The site on this PAS fold-4 domain-containing protein from Rhodospirillales posed a problem of mixed chemistry. Leucines, prolines and aromatic rings lay among charged and hydroxyl-bearing side chains, so a binder had to cover nonpolar surface while compensating any polar group it stripped of water.

Target sequence: MQFFWKVPVNRFRPRHDAGPSRPTIAVTLAESEATEACRRLLAHIRTLSPGGPARKDRIRPYELPGDLLPHICLLDVLPGDRYRFRLFGTALVDAYGGDATGRMLSEIETGESLEHAHDVCRQVVVSRQPVLTRISFETGLGPIVYDRVVLPLVDAEGEVHWLMALIRIIEGAERHSLLAGLGERLLAVG

Starting minibinder, 66 residues: GKLTITSPTDYDDPDIYEAFREAAELVPNTDEDFELTFEDDDTEEEVLEKLREAYVQAFEIIWNRD

Predicted complex (target, then binder):
Amino acid sequence: MQFFWKVPVNRFRPRHDAGPSRPTIAVTLAESEATEACRRLLAHIRTLSPGGPARKDRIRPYELPGDLLPHICLLDVLPGDRYRFRLFGTALVDAYGGDATGRMLSEIETGESLEHAHDVCRQVVVSRQPVLTRISFETGLGPIVYDRVVLPLVDAEGEVHWLMALIRIIEGAERHSLLAGLGERLLAVG
Amino acid sequence: GKLTITSPTDYDDPDIYEAFREAAELVPNTDEDFELTFEDDDTEEEVLEKLREAYVQAFEIIWNRD
Repeated sequence: MQFFWKVPVNRFRPRHDAGPSRPTIAVTLAESEATEACRRLLAHIRTLSPGGPARKDRIRPYELPGDLLPHICLLDVLPGDRYRFRLFGTALVDAYGGDATGRMLSEIETGESLEHAHDVCRQVVVSRQPVLTRISFETGLGPIVYDRVVLPLVDAEGEVHWLMALIRIIEGAERHSLLAGLGERLLAVG
Repeated sequence: GKLTITSPTDYDDPDIYEAFREAAELVPNTDEDFELTFEDDDTEEEVLEKLREAYVQAFEIIWNRD
């Protein structure tokens, strides 16, 4: 018997608070303070490009730590300080309730969260250095805490054209789903 | 693009059918179509490895897109 899948509906339905500005705490981290997932990604990237931004064309996804892939985004850096998701990790699709691939950062974030995310992206482009952030906020199910690393990727001419981001929730409620559980099992070191 | 799963086994058990449908959603969307074939004697580990291979291939296609 064959299963035939139609193209999945790619939609993004963010769960933003409808009330007053959500209190989000964002703290820049030293690398030693970040969760192991962020440190492992940075360590791998440094092996490819010690002393500067890695070239995007030298990154081979099958050589990345496999358990990180569902948590990775790739963003295009566009003229006018704009950012567009080229790749949106499937664990992030599950966590946000939608696939942001092809959408602008400004389409999926609003308010203070957008200003912060945008500022981090700009900082990474200008400094050519990674930025690690611990982000926490309250929900009706308790606090959520996640670590986010954003790092620059360059073309052959050395221009920053992409940003690579990794997001790992380290405390709080996650949606339990077969998709999230399979992603962790599927890509864990075997 | 779409991921097509081919299995020689009829799925009367809705939990098994839902598990395969959800596993296909792990694979990132690409412009290219993929086919996966699960054999009657595939173990759970073999099914997961096939899905892992499909996931990495799809990720690489999107990563390298111009």

All structures and binding changes described here were computed by a model, not observed in experiments. Each trial edited the best design so far, called the template. Residues belong to the binder unless marked as the target's.

## Trial 1: Y17M+F59Q

Y17, in helix 1, had no steady partner, while F59, in helix 2, nestled among target P61, L69, I72 and L87. Editing both brought a large predicted loss of binding, and the variant could not be placed reliably. An amide probably suited that nonpolar cluster poorly, although neither edit was tested alone.

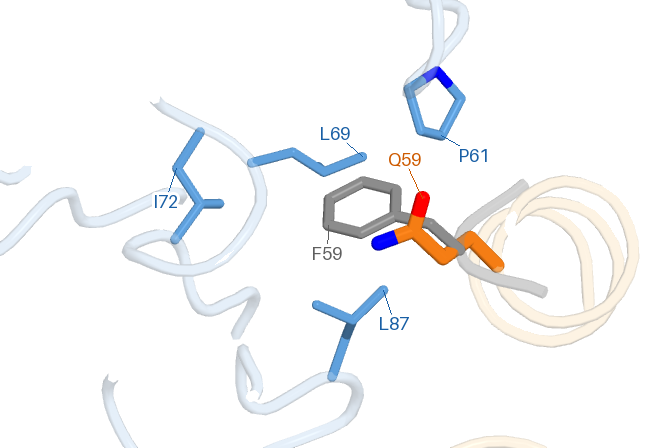
F59Q with target P61, L69, I72 and L87, showing the old side chain in gray, the new in orange and target residues in blue. These views use one predicted model apiece and draw its polar contacts as dashes; the text follows the consensus of the predictions, so the two can differ.

## Trial 2: W63V+D66W

W63 lay against target K56, I59, P61, L74, L153 and M164, with a backbone hydrogen bond to the lysine. D66 made a backbone hydrogen bond to target R86. The pair of edits was predicted to diminish binding sharply, leaving no dependable pose. Valine presumably could not fill the indole's space, though the bulky new terminus may have contributed.

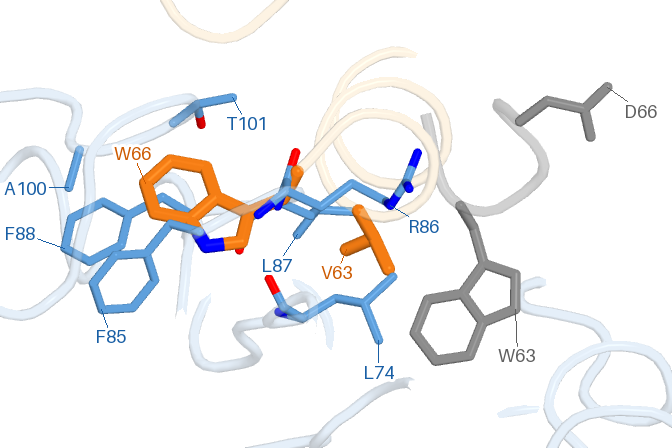
W63V+D66W laid onto the template's pose, with target residues including L74, R86 and L87.

## Trial 3: Y55N

Y55 rested on target P70, T90 and L187 and hydrogen-bonded to the threonine. Asparagine caused a large predicted loss, with no trustworthy binding arrangement. It could still form hydrogen bonds, but likely lacked the reach and broad surface of the ring.

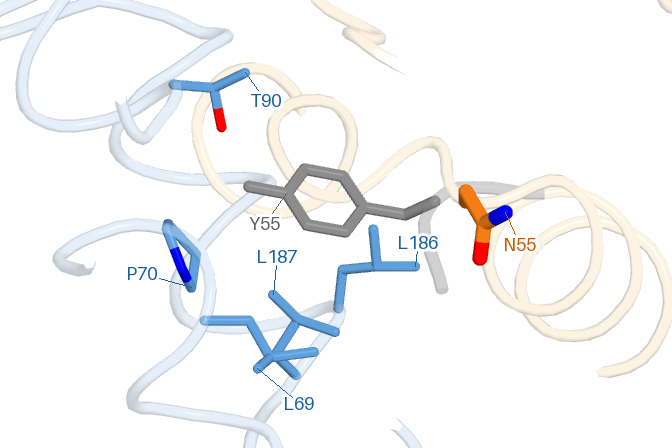
Y55N laid onto the template's pose, with target L69, P70, T90, L186 and L187.

## Trial 4: L26M+D31G

L26, in helix 1, grazed target T90, L179, G183 and L186, while loop residue D31 had no lasting contact. Predicted binding hardly moved, and the edits were not kept. M26 met target L179 and G183 and made a backbone hydrogen bond to target T90, while G31 stayed free. Y55 lost its packing against that threonine, perhaps cancelling any benefit.

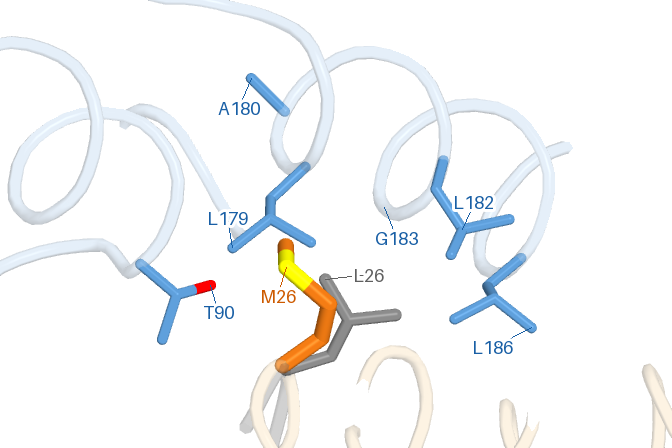
L26M with target residues including T90, L179, G183 and L186.

## Trial 5: A19Q

A19, in helix 1, only brushed target L178. Glutamine produced neither a predicted gain nor a loss. In a shifted pose it skimmed target L182 instead, apparently too lightly to matter.

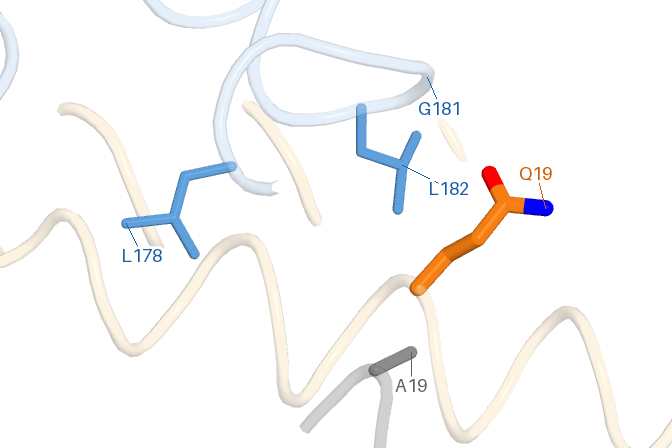
A19Q with target L178, G181 and L182.

## Trial 6: G1V

The N-terminal glycine had no regular contact with the target. With valine there, predicted binding stayed level. The pose moved, but the added hydrocarbon found no steady partner.

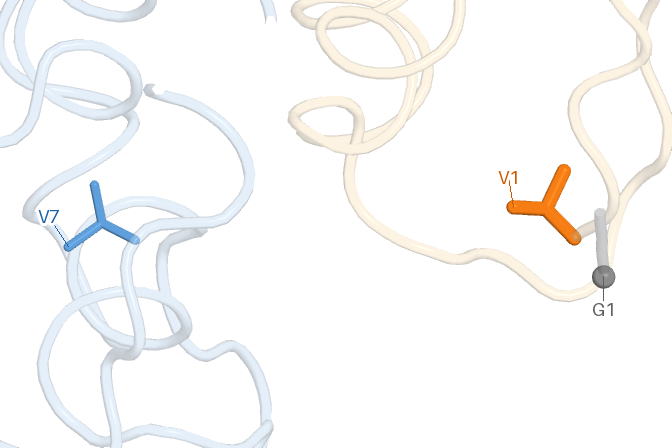
G1V with target V7.

## Trial 7: E35Q

E35, in strand 2, did not engage the target. Removing its charge left predicted binding essentially unchanged. Glutamine remained unengaged despite a shift in pose, suggesting that this charge mattered little for recognition.

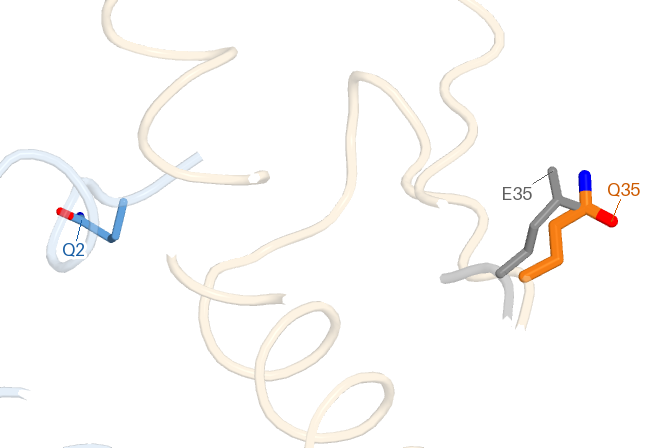
E35Q with target Q2.

## Trial 8: L48F

L48, in helix 2, leaned on target L186. Phenylalanine made no appreciable difference to predicted binding. The pose changed and the ring spread over target L182, R185 and L186, but the contacts did not explain why wider coverage earned nothing.

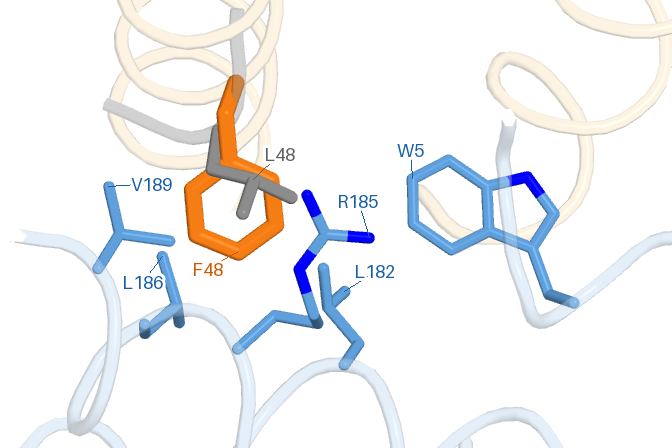
L48F with target W5, L182, R185, L186 and V189.

## Trial 9: I5W+E60L

I5, in strand 1, touched target F3 and W5, and E60, in helix 2, touched target P61. The result was a large predicted loss, and the binder's position became uncertain. Tryptophan may have crowded the target's N-terminal segment, or branched leucine may have fitted badly beside the proline. The trial could not separate these possibilities.

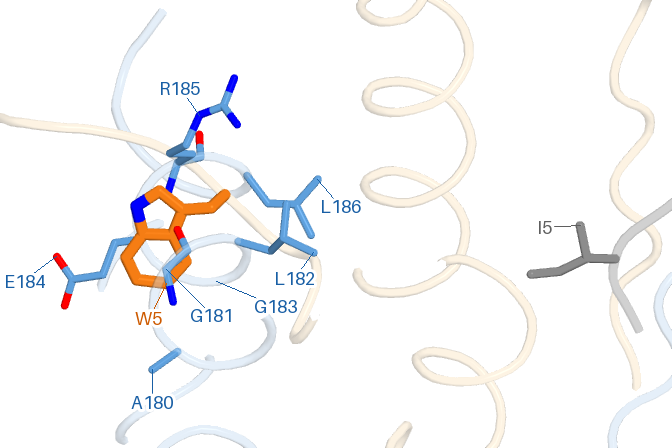
I5W laid onto the template's pose, with target residues A180 through L186.

## Trial 10: R21I

R21, in helix 1, made glancing contact with target W5. Isoleucine was predicted to leave binding about the same. It settled against that tryptophan in an altered pose, and R52 reached target L187. In this template, arginine apparently did little that a nonpolar residue could not replace.

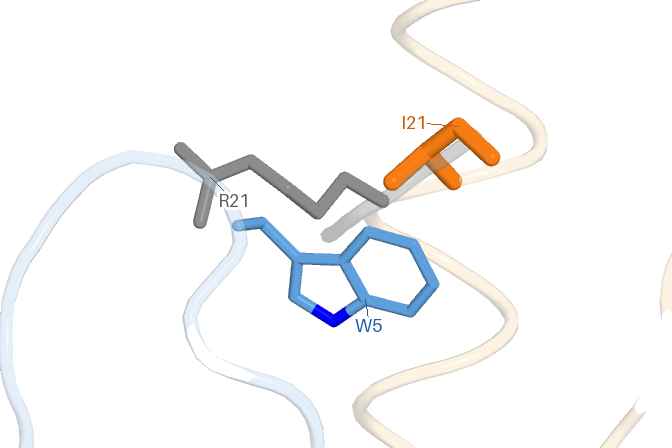
R21I with target W5.

## Trial 11: D10L+D66E

Loop residue D10 had no stable contact, and D66 held target R86 through a backbone hydrogen bond. No clear predicted gain or loss followed. Although the pose shifted, L10 remained free and E66 kept the bond, so the edits seemingly added little to the interface.

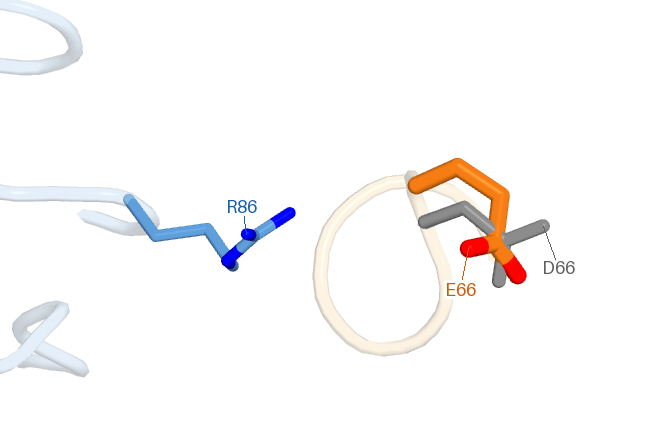
D66E with target R86.

## Trial 12: Y17R+F59K

These edits placed positive charges at the unengaged Y17 and at F59, whose ring met target P61, L69, I72 and L87. They were predicted to diminish binding severely, and no credible pose emerged. Burying lysine among hydrocarbons was the likelier cause, although, as in trial 1, position 17 had also changed.

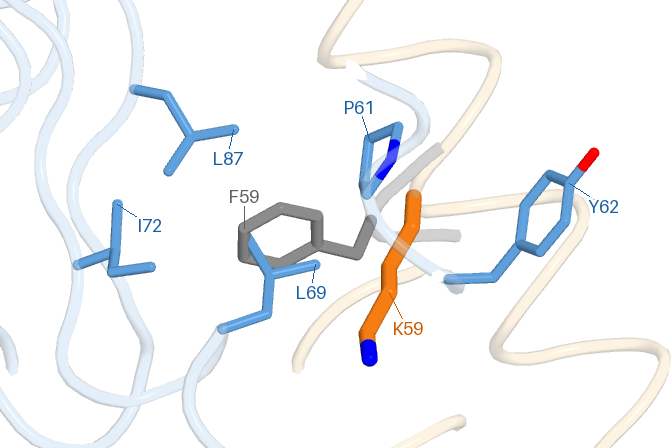
F59K with target P61, Y62, L69, I72 and L87.

## Trial 13: D66E

D66, with its backbone hydrogen bond to target R86, was now lengthened on its own. Predicted binding held steady, and the starting design remained the template. The bond survived a change in pose, and R52 picked up target L187. A backbone interaction plausibly depended little on one extra methylene.

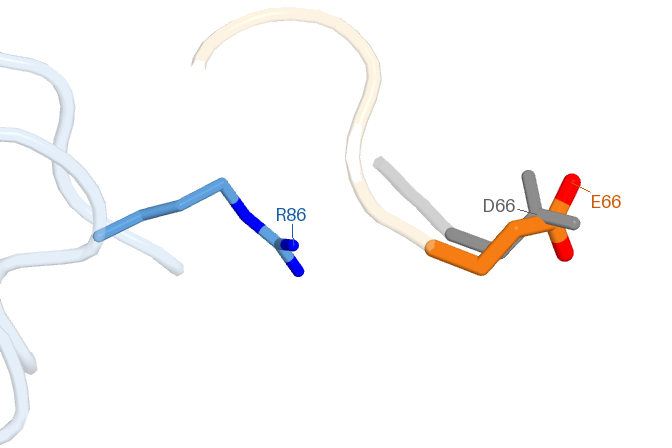
The single edit D66E with target R86.

## Trial 14: Q57M+E60M

In helix 2, Q57 lacked a consistent partner and E60 lay against target P61. The two methionines gave a large predicted gain, and the variant became the template. M60 covered target P61 and Y62, while M57 remained uninvolved. A flexible, unbranched, uncharged chain may have suited those two rings, though neither edit was isolated.

The binder also repositioned. R21 formed a salt bridge with target D94, E25 came close to that same acid, and L26 settled on target T90. Meanwhile P28 left target T90 and L48 left target L186, so the gain may partly have reflected the new pose.

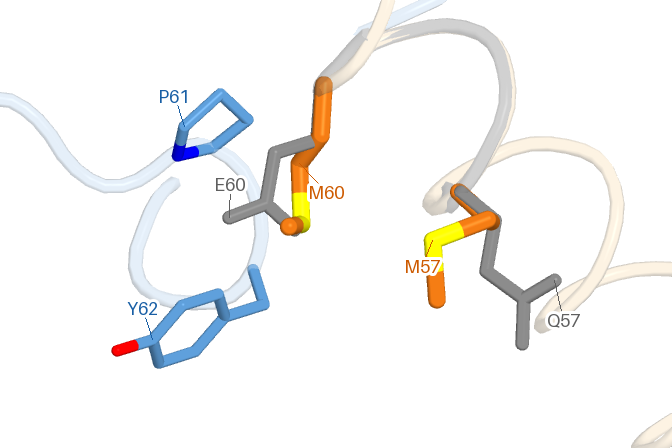
Q57M+E60M with target P61 and Y62.

## Trial 15: R21N

In the new template, R21 was paired with target D94. Asparagine was predicted to diminish binding greatly and was not adopted. It found no steady partner, the pose shifted, and N29 lost a hydrogen bond to target D99. The broken salt bridge offered a likely explanation. R21I had been tolerated before that bridge existed, suggesting that the value of a residue depended on the pose around it.

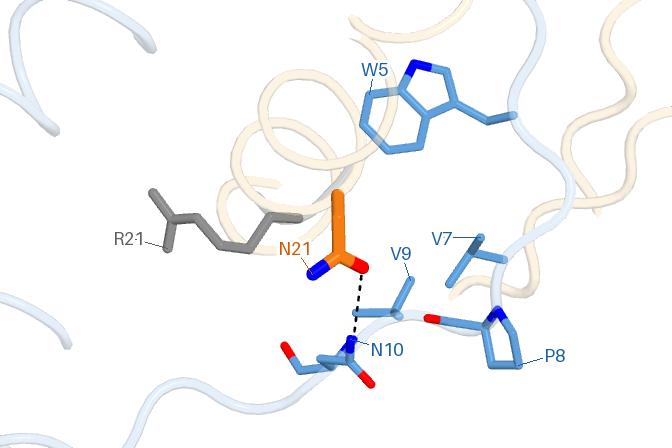
R21N, with the old binder laid onto the new pose, beside target W5, V7, P8, V9 and N10.

## Trial 16: E22N

E22, in helix 1, pressed against target P70 and T90. Asparagine yielded a predicted gain and was carried into the template. It kept the proline contact and hydrogen-bonded to the threonine. As the pose adjusted, N29 parted from target T101 and D66 lost its backbone bond to target R86. A neutral amide was probably cheaper to bury here than a carboxylate, while still offering a polar partner.

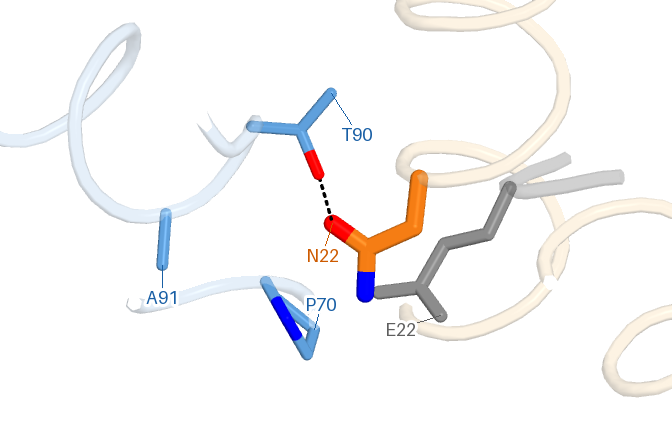
E22N with target P70, T90 and A91.

## Trial 17: E25I

E25, one helical turn farther along, touched target T90 and sat near the negative charge of target D94. Isoleucine was predicted to boost binding and was retained. It contacted target T90 and V93, probably both relieving repulsion and adding nonpolar packing. Elsewhere, D10 reached target F3 and N29 regained target T101, while Y55 lost a hydrogen bond to the backbone of target T90 and W63 drew away from target L87.

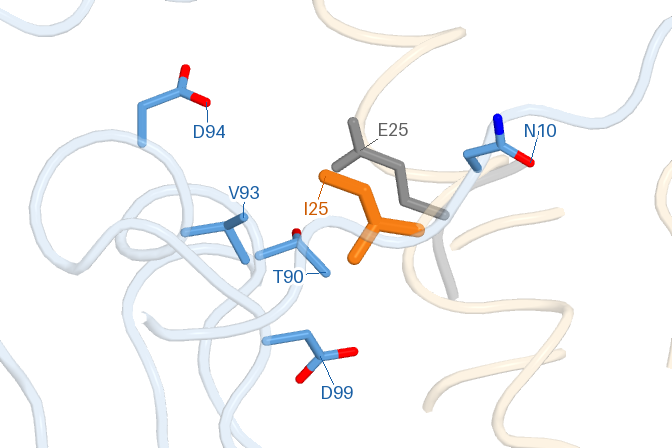
E25I with target N10, T90, V93, D94 and D99.

## The resulting design

The best design combined E22N+E25I+Q57M+E60M, with a large predicted gain over the start and a confidently modelled interface.

Final sequence: GKLTITSPTDYDDPDIYEAFRNAAILVPNTDEDFELTFEDDDTEEEVLEKLREAYVMAFMIIWNRD

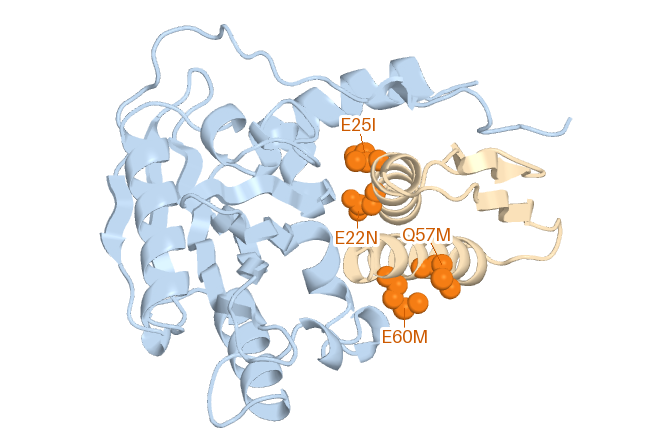
The final complex, with the target in pale blue, the binder in pale orange and side chains that differ from the start as orange spheres.

## What the predictions favored

The predictions favored an aromatic core on helix 2: Y55 against target P70 and T90, F59 among target P61, L69, I72 and L87, and W63 reaching target L74, L153 and M164. Every variant that put a smaller or charged residue at one of these positions suffered a large predicted loss, though only Y55 was edited alone. Beside this core, methionine at 60 over target P61 and Y62 was favored, at least together with M57, whereas I5W+E60L was a combination to avoid.

On helix 1, the preferred chemistry followed each residue's partner. Position 21 called for arginine once it could reach target D94, position 22 for a neutral hydrogen-bonding group beside target T90, and position 25 for a nonpolar side chain against target V93. Edits at the fringe changed little. The predictions favored keeping the aromatic core and the salt bridge intact, and avoiding acids where the binder covered nonpolar surface or approached target D94.